Engineer: The binder, an antibody Fv, covers a mostly helical surface of a tetratricopeptide repeat protein from Phycisphaerae, where basic side chains adjoin a hydrophobic patch. Numbering is sequential along each chain.

Target: MSNASDRLTKLQAMLERQPGDTFTLYAIGLEYKKAGDHERAIEHLDKVIQFDPGYCYAYYQKGQILETVGDIDAAKTVYQAGIASARAKGDAHALSELQGALQMIE

Starting binder: VH: EVQLQQSGAELVRPGASVKLSCKASGYTFTSLSMHWVKQTPVHGLEWIGAIDPKDGKTVYNQKFKGKATLTADISSTTAYMELRSLTSEDSAVYFCISHNGPLGLDYWGQGTTLTVSS VL: DIVMTQSPSSLAVSAGEKVTLSCKSSQSVLDSELKENFLAWYQQKPGLSPTLLIYWVDMQFSGVPDRFTGSGSGTDFTLTITSVQAEDLAVYYCKQYNKKHTFGGGTKLEIK

Predicted structure:
């Protein structure tokens, strides 16, 4: 079984080969989330959104992290941005997930 | 995001050939390999083979050598699978899949139903 | 060819129960360069295409609910669903993608 830091190193090497690859950035963000490094997790999720504003689950994950650290107002704002992104993209599944997450903290 | 749109259902006679298509969008077509999978109730999911769109190199499951031919057209970002000498055993749902090898990510088309009947 | 064997072939559980699905490979699925097991899990709901749940044994794909977890080592792999929900009605497949691709036979999950 791979250790989490070994996987982060592998993902970072993949990112060096393709610096704007949004799934690799997303995966790195989730590794930092698992490690409890919320600042670096959010940093990478923000890069995902910067490169692809239609990456709906990046908003979802960022909102989840913000809830975990107690910043509920920021979480609401991020979920609302994700809802707008999902509507613009026509992603009904992501829209439902983001709406559900927002409802839980409103 | 990777999107794969497959051609519509086919009803064909035994002995004929058919060419199924898979239109890719949302990524650089030559950056991922294209795979094909057959699904039947009896055998479940069976990997048919793969093509690298960049250079046209293919690898096949031995069971499907001589049955399936995979091609890709970079200019239209479309992959094709031709099935020849059709029999009722070729009746199935066929999926195309964009595959990211190092991560193992799969993006599946919606499937094409092929019915071989006289 | 690497043979993938799934068990059970089917099961039915009540909503809220935990389920564990088994997948065994006939040989190693470890990629020698990355040192990761190239083992994935898929969900196929009735009438739909399979969708990726898990890659690299236990890494969740984007949008996959936390109740789906993968585990395993060597040739023995497991998909666990905690607190099963009605929308989890599906057939679940494992796949190795290290040497060509081979799928398991699937496990049909029904919710009572």

Analyst: Structures and outcomes here all come from computer prediction, with nothing measured in a lab. Each round is compared with the parent sequence, the best design so far.

Engineer: The first round makes light-chain E36V, Y55G and S62A. Glu36 salt-bridges target Arg7 and Lys10 and hydrogen-bonds to Ser2, while Tyr55 rests on target Phe23 and Ser62 on target Tyr26. Are they worth keeping?

Analyst: No, predicted binding falls sharply, with no reliable pose. Losing both a charge and a ring may explain it.

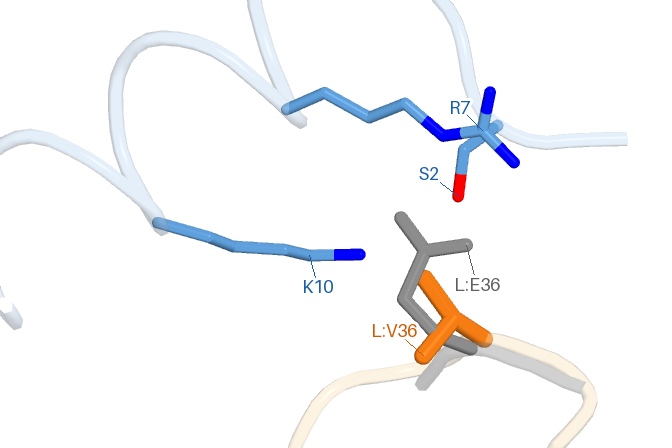
Light-chain E36V on the parent's pose near target Ser2, Arg7 and Lys10, with the old side chain gray, the new orange and the target blue. Each close-up shows one of several predicted models, with close polar atoms joined by dashes; some don't hold up in repeat predictions, and the text doesn't count them.

Engineer: Light-chain Lys35 hydrogen-bonds through its backbone to target Lys10. Does K35D weaken binding?

Analyst: No, predicted binding is about the same, and the parent stays. Aspartate sits near the like charge of target Asp6, but the backbone bond survives, which probably explains the tolerance.

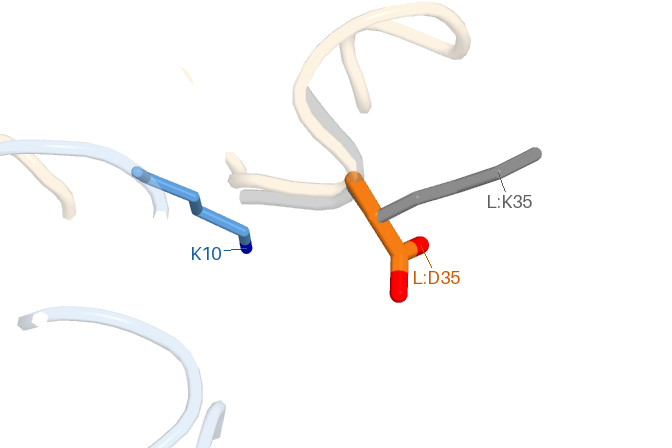
Light-chain K35D beside target Lys10.

Engineer: Light-chain Asp58 salt-bridges target Arg7, and Ser62 touches target Tyr26. Is D58Y with S62G better, worse or the same?

Analyst: Much worse in the prediction, with no dependable pose. Tyrosine cannot supply the negative charge, though glycine may contribute too.

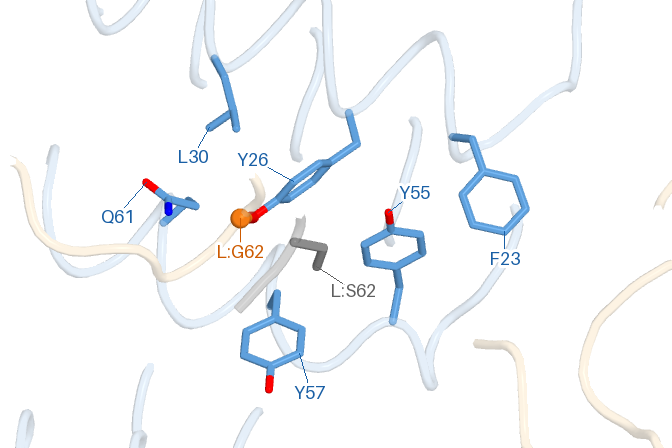
Light-chain S62G near target Phe23, Tyr26, Tyr55 and Tyr57.

Engineer: Light-chain Trp56 lies against target Arg7, Leu11 and Met14, with a backbone bond to Arg7. Would W56Q be worth adopting, with S62M beside target Tyr26?

Analyst: No, computed binding drops steeply and the pose is uncertain. Glutamine probably cannot replace that broad hydrophobic ring, though this round cannot separate the changes.

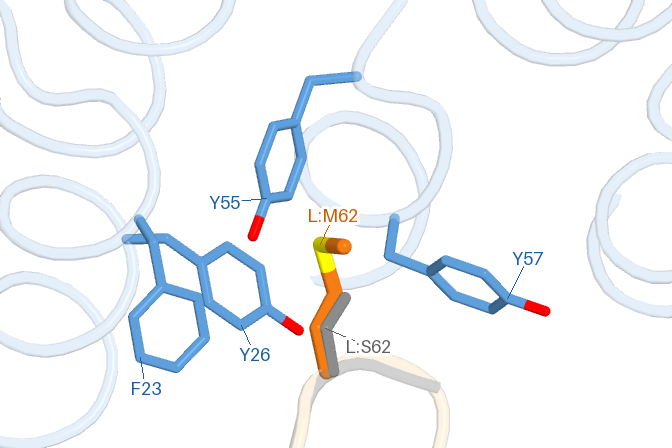
Light-chain S62M on the parent's pose near target Phe23, Tyr26, Tyr55 and Tyr57.

Engineer: Heavy-chain Leu105 contacts target Phe23. Does L105Y, with light-chain D58P at the Arg7 salt bridge, make a weaker binder?

Analyst: Yes, far weaker as modelled, without a trustworthy pose. Proline removes the charge and constrains the backbone, while tyrosine may crowd Phe23.

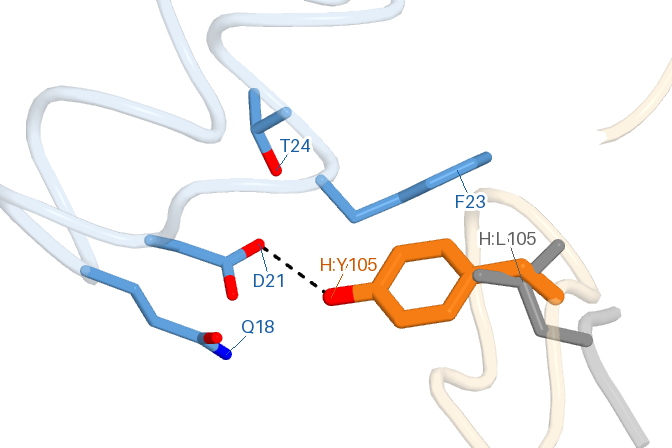
Heavy-chain L105Y near target Gln18, Asp21, Phe23 and Thr24.

Engineer: How do light-chain Y55R and S62N compare, replacing the residues against target Phe23 and Tyr26?

Analyst: They are predicted to be much worse, and no clear pose emerges. Charged and polar groups may suit these aromatic neighbours poorly.

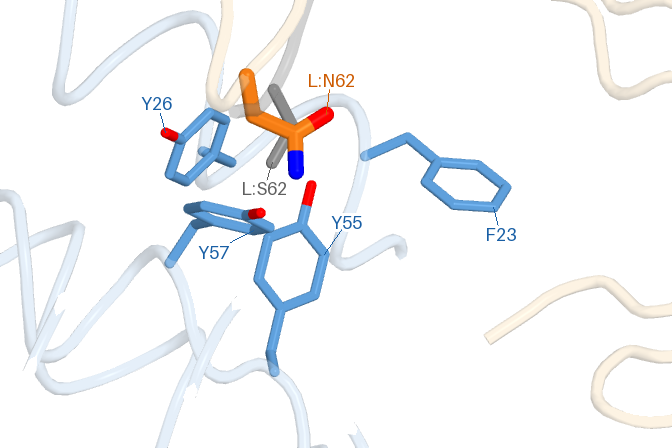
Light-chain S62N near target Phe23, Tyr26, Tyr55 and Tyr57.

Engineer: Light-chain E36L, Y55H and S62P alter the contacts with target Arg7 and Lys10, Phe23, and Tyr26, respectively. Should they stay?

Analyst: No, expected binding declines heavily, leaving the pose unresolved. Leucine cannot form salt bridges, but any of the changes could be responsible.

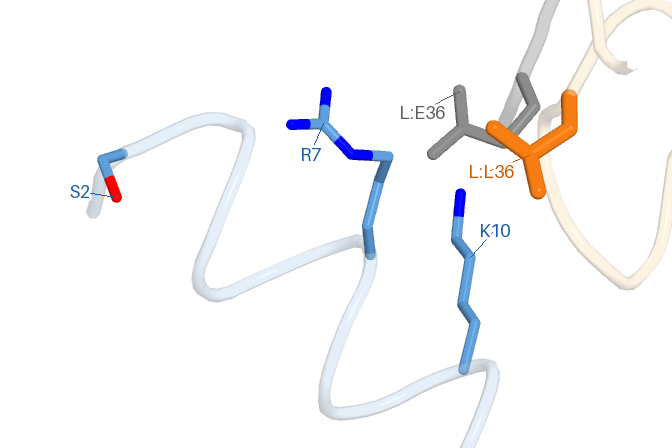
Light-chain E36L near target Ser2, Arg7 and Lys10.

Engineer: Heavy-chain Asn100, in CDR-H3, has no steady target contact. Does N100K weaken the binder?

Analyst: No, predicted binding is stronger, and this becomes the parent sequence. Lysine salt-bridges target Asp21, hydrogen-bonds to Gln18 and touches Phe23, while heavy-chain Pro102 now meets target Met14. Length and positive charge probably let it reach that acidic loop, despite heavy-chain Glu1 nearing target Asp91.

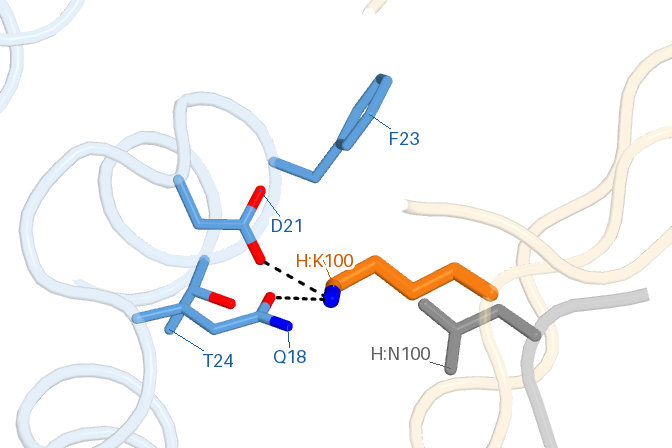
Heavy-chain N100K near target Gln18, Asp21, Phe23 and Thr24.

Engineer: Light-chain Asp58 still pairs with target Arg7. Where does D58R alone rank?

Analyst: Far below the parent in predicted binding, with no credible pose. This isolates the position, and swapping attraction to Arg7 for repulsion is the likely cause.

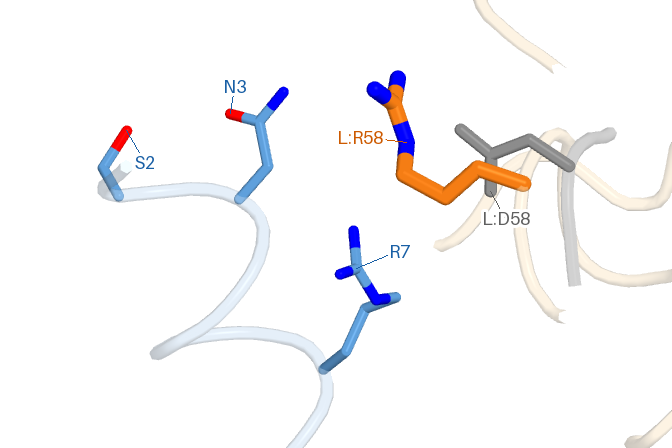
Light-chain D58R near target Ser2, Asn3 and Arg7.

Engineer: Heavy-chain Leu105 and Tyr107 touch target Phe23, and light-chain Ser62 touches target Tyr26 and Tyr55. Are L105I, Y107F and S62M worth keeping?

Analyst: Yes, predicted binding improves, and all enter the parent sequence. Both heavy-chain residues stay on Phe23, and methionine extends its contacts to target Tyr57. Fuller hydrophobic packing may help, though no change earns individual credit. Methionine's fit here points to W56Q as the earlier pairing's problem.

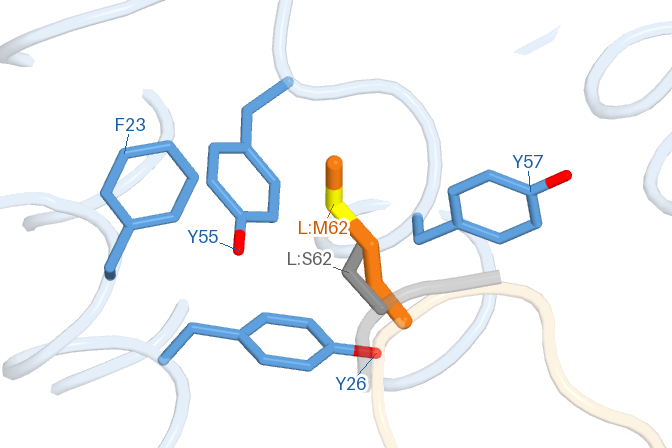
Light-chain S62M near target Phe23, Tyr26, Tyr55 and Tyr57.

Engineer: Heavy-chain Leu32 and Gly101 make no steady target contact. Do L32F and G101I cost any binding?

Analyst: No, computed binding is stronger, and both are carried forward. Phe32 reaches target Phe23, which heavy-chain Lys100 stops touching. Ring packing is a plausible reason, but Ile101 finds no steady partner, so contacts cannot explain any share it has.

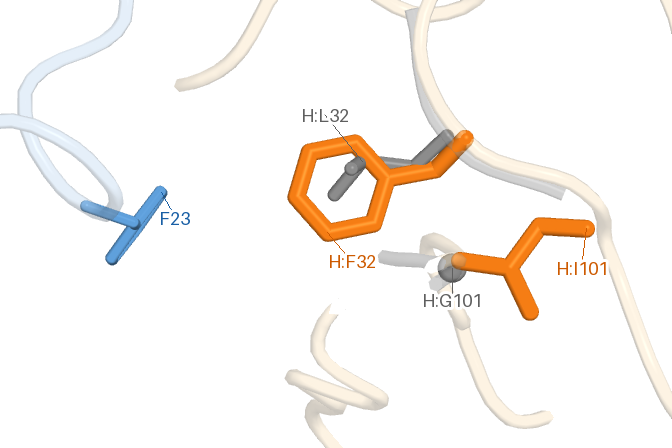
Heavy-chain L32F and G101I near target Phe23.

Engineer: Heavy-chain Phe32 touches target Phe23, Lys100 holds target Gln18 and Asp21, and light-chain Asp58 pairs with target Arg7. Is F32L with K100R and D58K better, worse or level?

Analyst: Much worse, by prediction. Leu32 loses Phe23. Arg100 keeps Asp21 and touches Phe23 but loses Gln18. Lys58 puts positive charge against Arg7, a likely contributor given D58R.

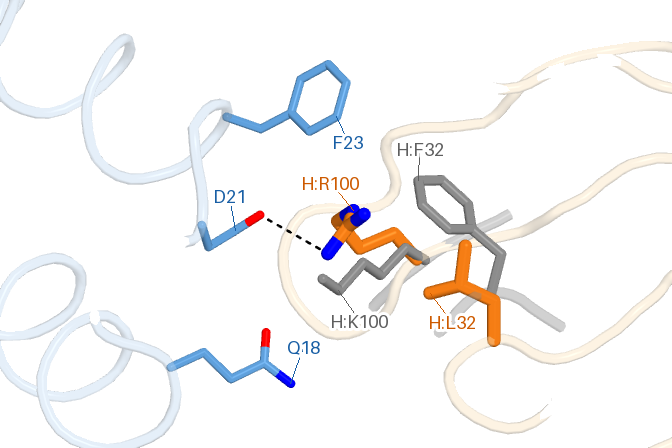
Heavy-chain K100R and F32L near target Gln18, Asp21 and Phe23.

Engineer: Heavy-chain Ile105 rests on target Phe23, while light-chain Tyr55 and Phe61 now only graze target Ala27 and Phe23, respectively. Would you keep I105V, Y55G and F61Q?

Analyst: No, modelled binding falls greatly. Val105 retains Phe23, but Gly55 and Gln61 lose contact. Heavy-chain Lys100 loses target Gln18, and light-chain Lys35 and Glu36 lose their bonds to target Lys10 and Arg7, respectively. The removed rings may support the surrounding loops.

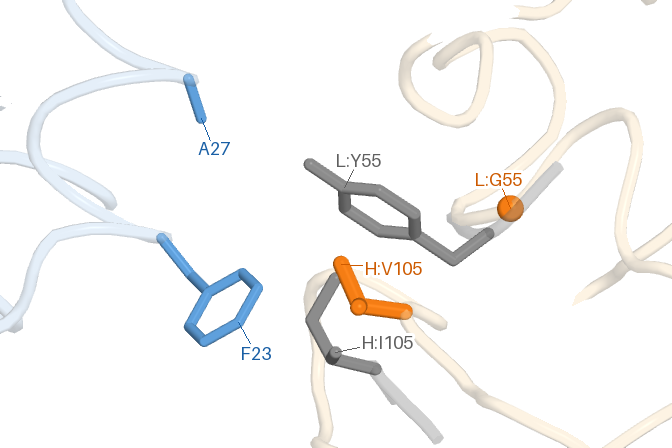
Heavy-chain I105V and light-chain Y55G near target Phe23 and Ala27.

Engineer: Heavy-chain Leu103 spans target Met14 and Phe23, and light-chain Tyr55 brushes target Ala27. Do L103T and Y55F weaken binding?

Analyst: Yes, greatly in the prediction. The pose shifts and Thr103 only skims Met14. Phe55 gains target Phe23, but heavy-chain Phe32 and Phe107 lose it. Threonine may be too short and polar here, though Y55F could share the blame.

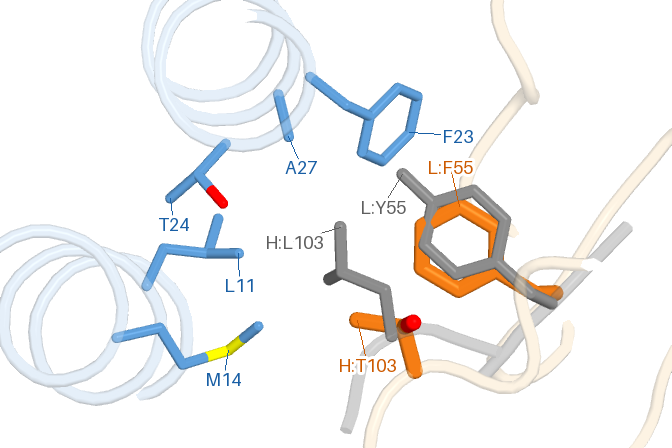
Heavy-chain L103T and light-chain Y55F near target Met14, Phe23 and Ala27.

Engineer: How does heavy-chain L103G fare with light-chain K35R and W56Y? The old residues contact target Met14 and Phe23, Lys10, and the Arg7, Leu11 and Met14 patch, respectively.

Analyst: Predicted binding is far worse. The binder moves, Gly103 loses contact, Arg35 just brushes target Asp6, and Tyr56 scarcely reaches Met14. Shrinking both hydrophobic side chains probably undermines the packing.

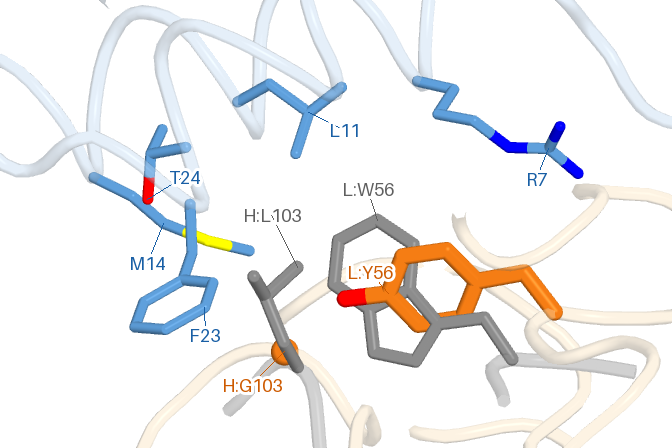
Light-chain W56Y and heavy-chain L103G near target Arg7, Leu11, Met14 and Phe23.

Engineer: Is heavy-chain L103P alone worth adopting, where leucine bridges target Met14 and Phe23?

Analyst: No, expected binding declines. Proline keeps Met14 but loses Phe23. As with threonine and glycine, it seems to lack the reach to cover both.

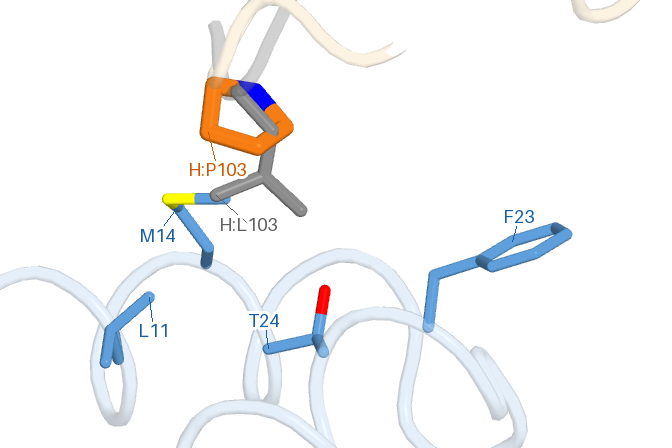
Heavy-chain L103P near target Leu11, Met14, Phe23 and Thr24.

Engineer: Heavy-chain Pro102 touches target Met14, and light-chain Tyr55 grazes target Ala27. Do P102V and Y55D make a weaker binder?

Analyst: Yes, much weaker as computed, with no convincing pose. Valine may loosen the loop, or aspartate may sit badly beside the hydrophobic patch.

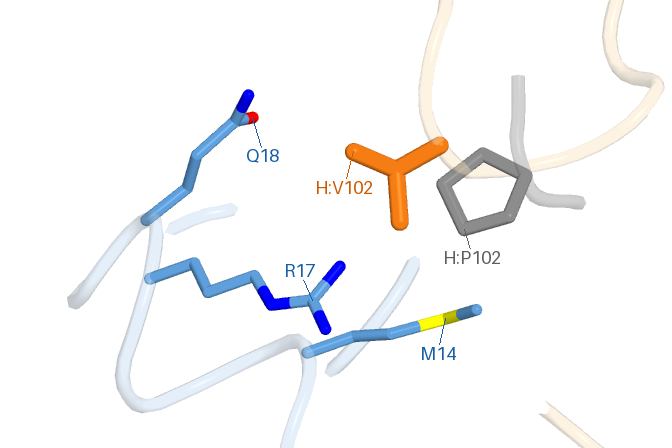
Heavy-chain P102V near target Met14, Arg17 and Gln18.

Engineer: Which design is best overall, and what does this target want?

Analyst: The best carries heavy-chain L32F, N100K, G101I, L105I and Y107F with light-chain S62M. It has a confident modelled interface and far better predicted binding than the start.

Final binder: VH: EVQLQQSGAELVRPGASVKLSCKASGYTFTSFSMHWVKQTPVHGLEWIGAIDPKDGKTVYNQKFKGKATLTADISSTTAYMELRSLTSEDSAVYFCISHKIPLGIDFWGQGTTLTVSS VL: DIVMTQSPSSLAVSAGEKVTLSCKSSQSVLDSELKENFLAWYQQKPGLSPTLLIYWVDMQFMGVPDRFTGSGSGTDFTLTITSVQAEDLAVYYCKQYNKKHTFGGGTKLEIK

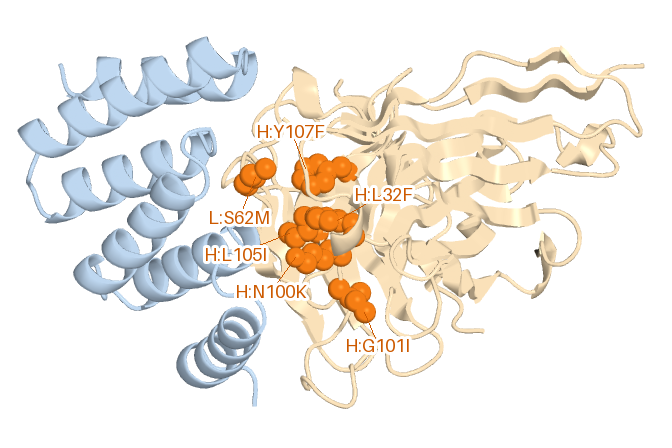
The final complex, with the target pale blue, the binder pale orange and side chains differing from the start as orange spheres.

Analyst: The predictions favor hydrophobic cover of target Met14 and Phe23, from heavy-chain Phe32, Pro102, Leu103, Ile105 and Phe107 and light-chain Trp56. Light-chain Met62 extends that cover across the target's tyrosines. Around it they favor complementary charges: heavy-chain Lys100 for target Asp21, light-chain Asp58 for target Arg7, and light-chain Glu36 for target Arg7 and Lys10. Light-chain position 35 binds through its backbone and tolerates aspartate.

The clearest things to avoid are positive charge at light-chain 58 and a shorter side chain at heavy-chain 103. The predictions also discourage replacing light-chain Glu36, Tyr55 or Trp56, although those change only alongside other residues, so their separate roles are less certain.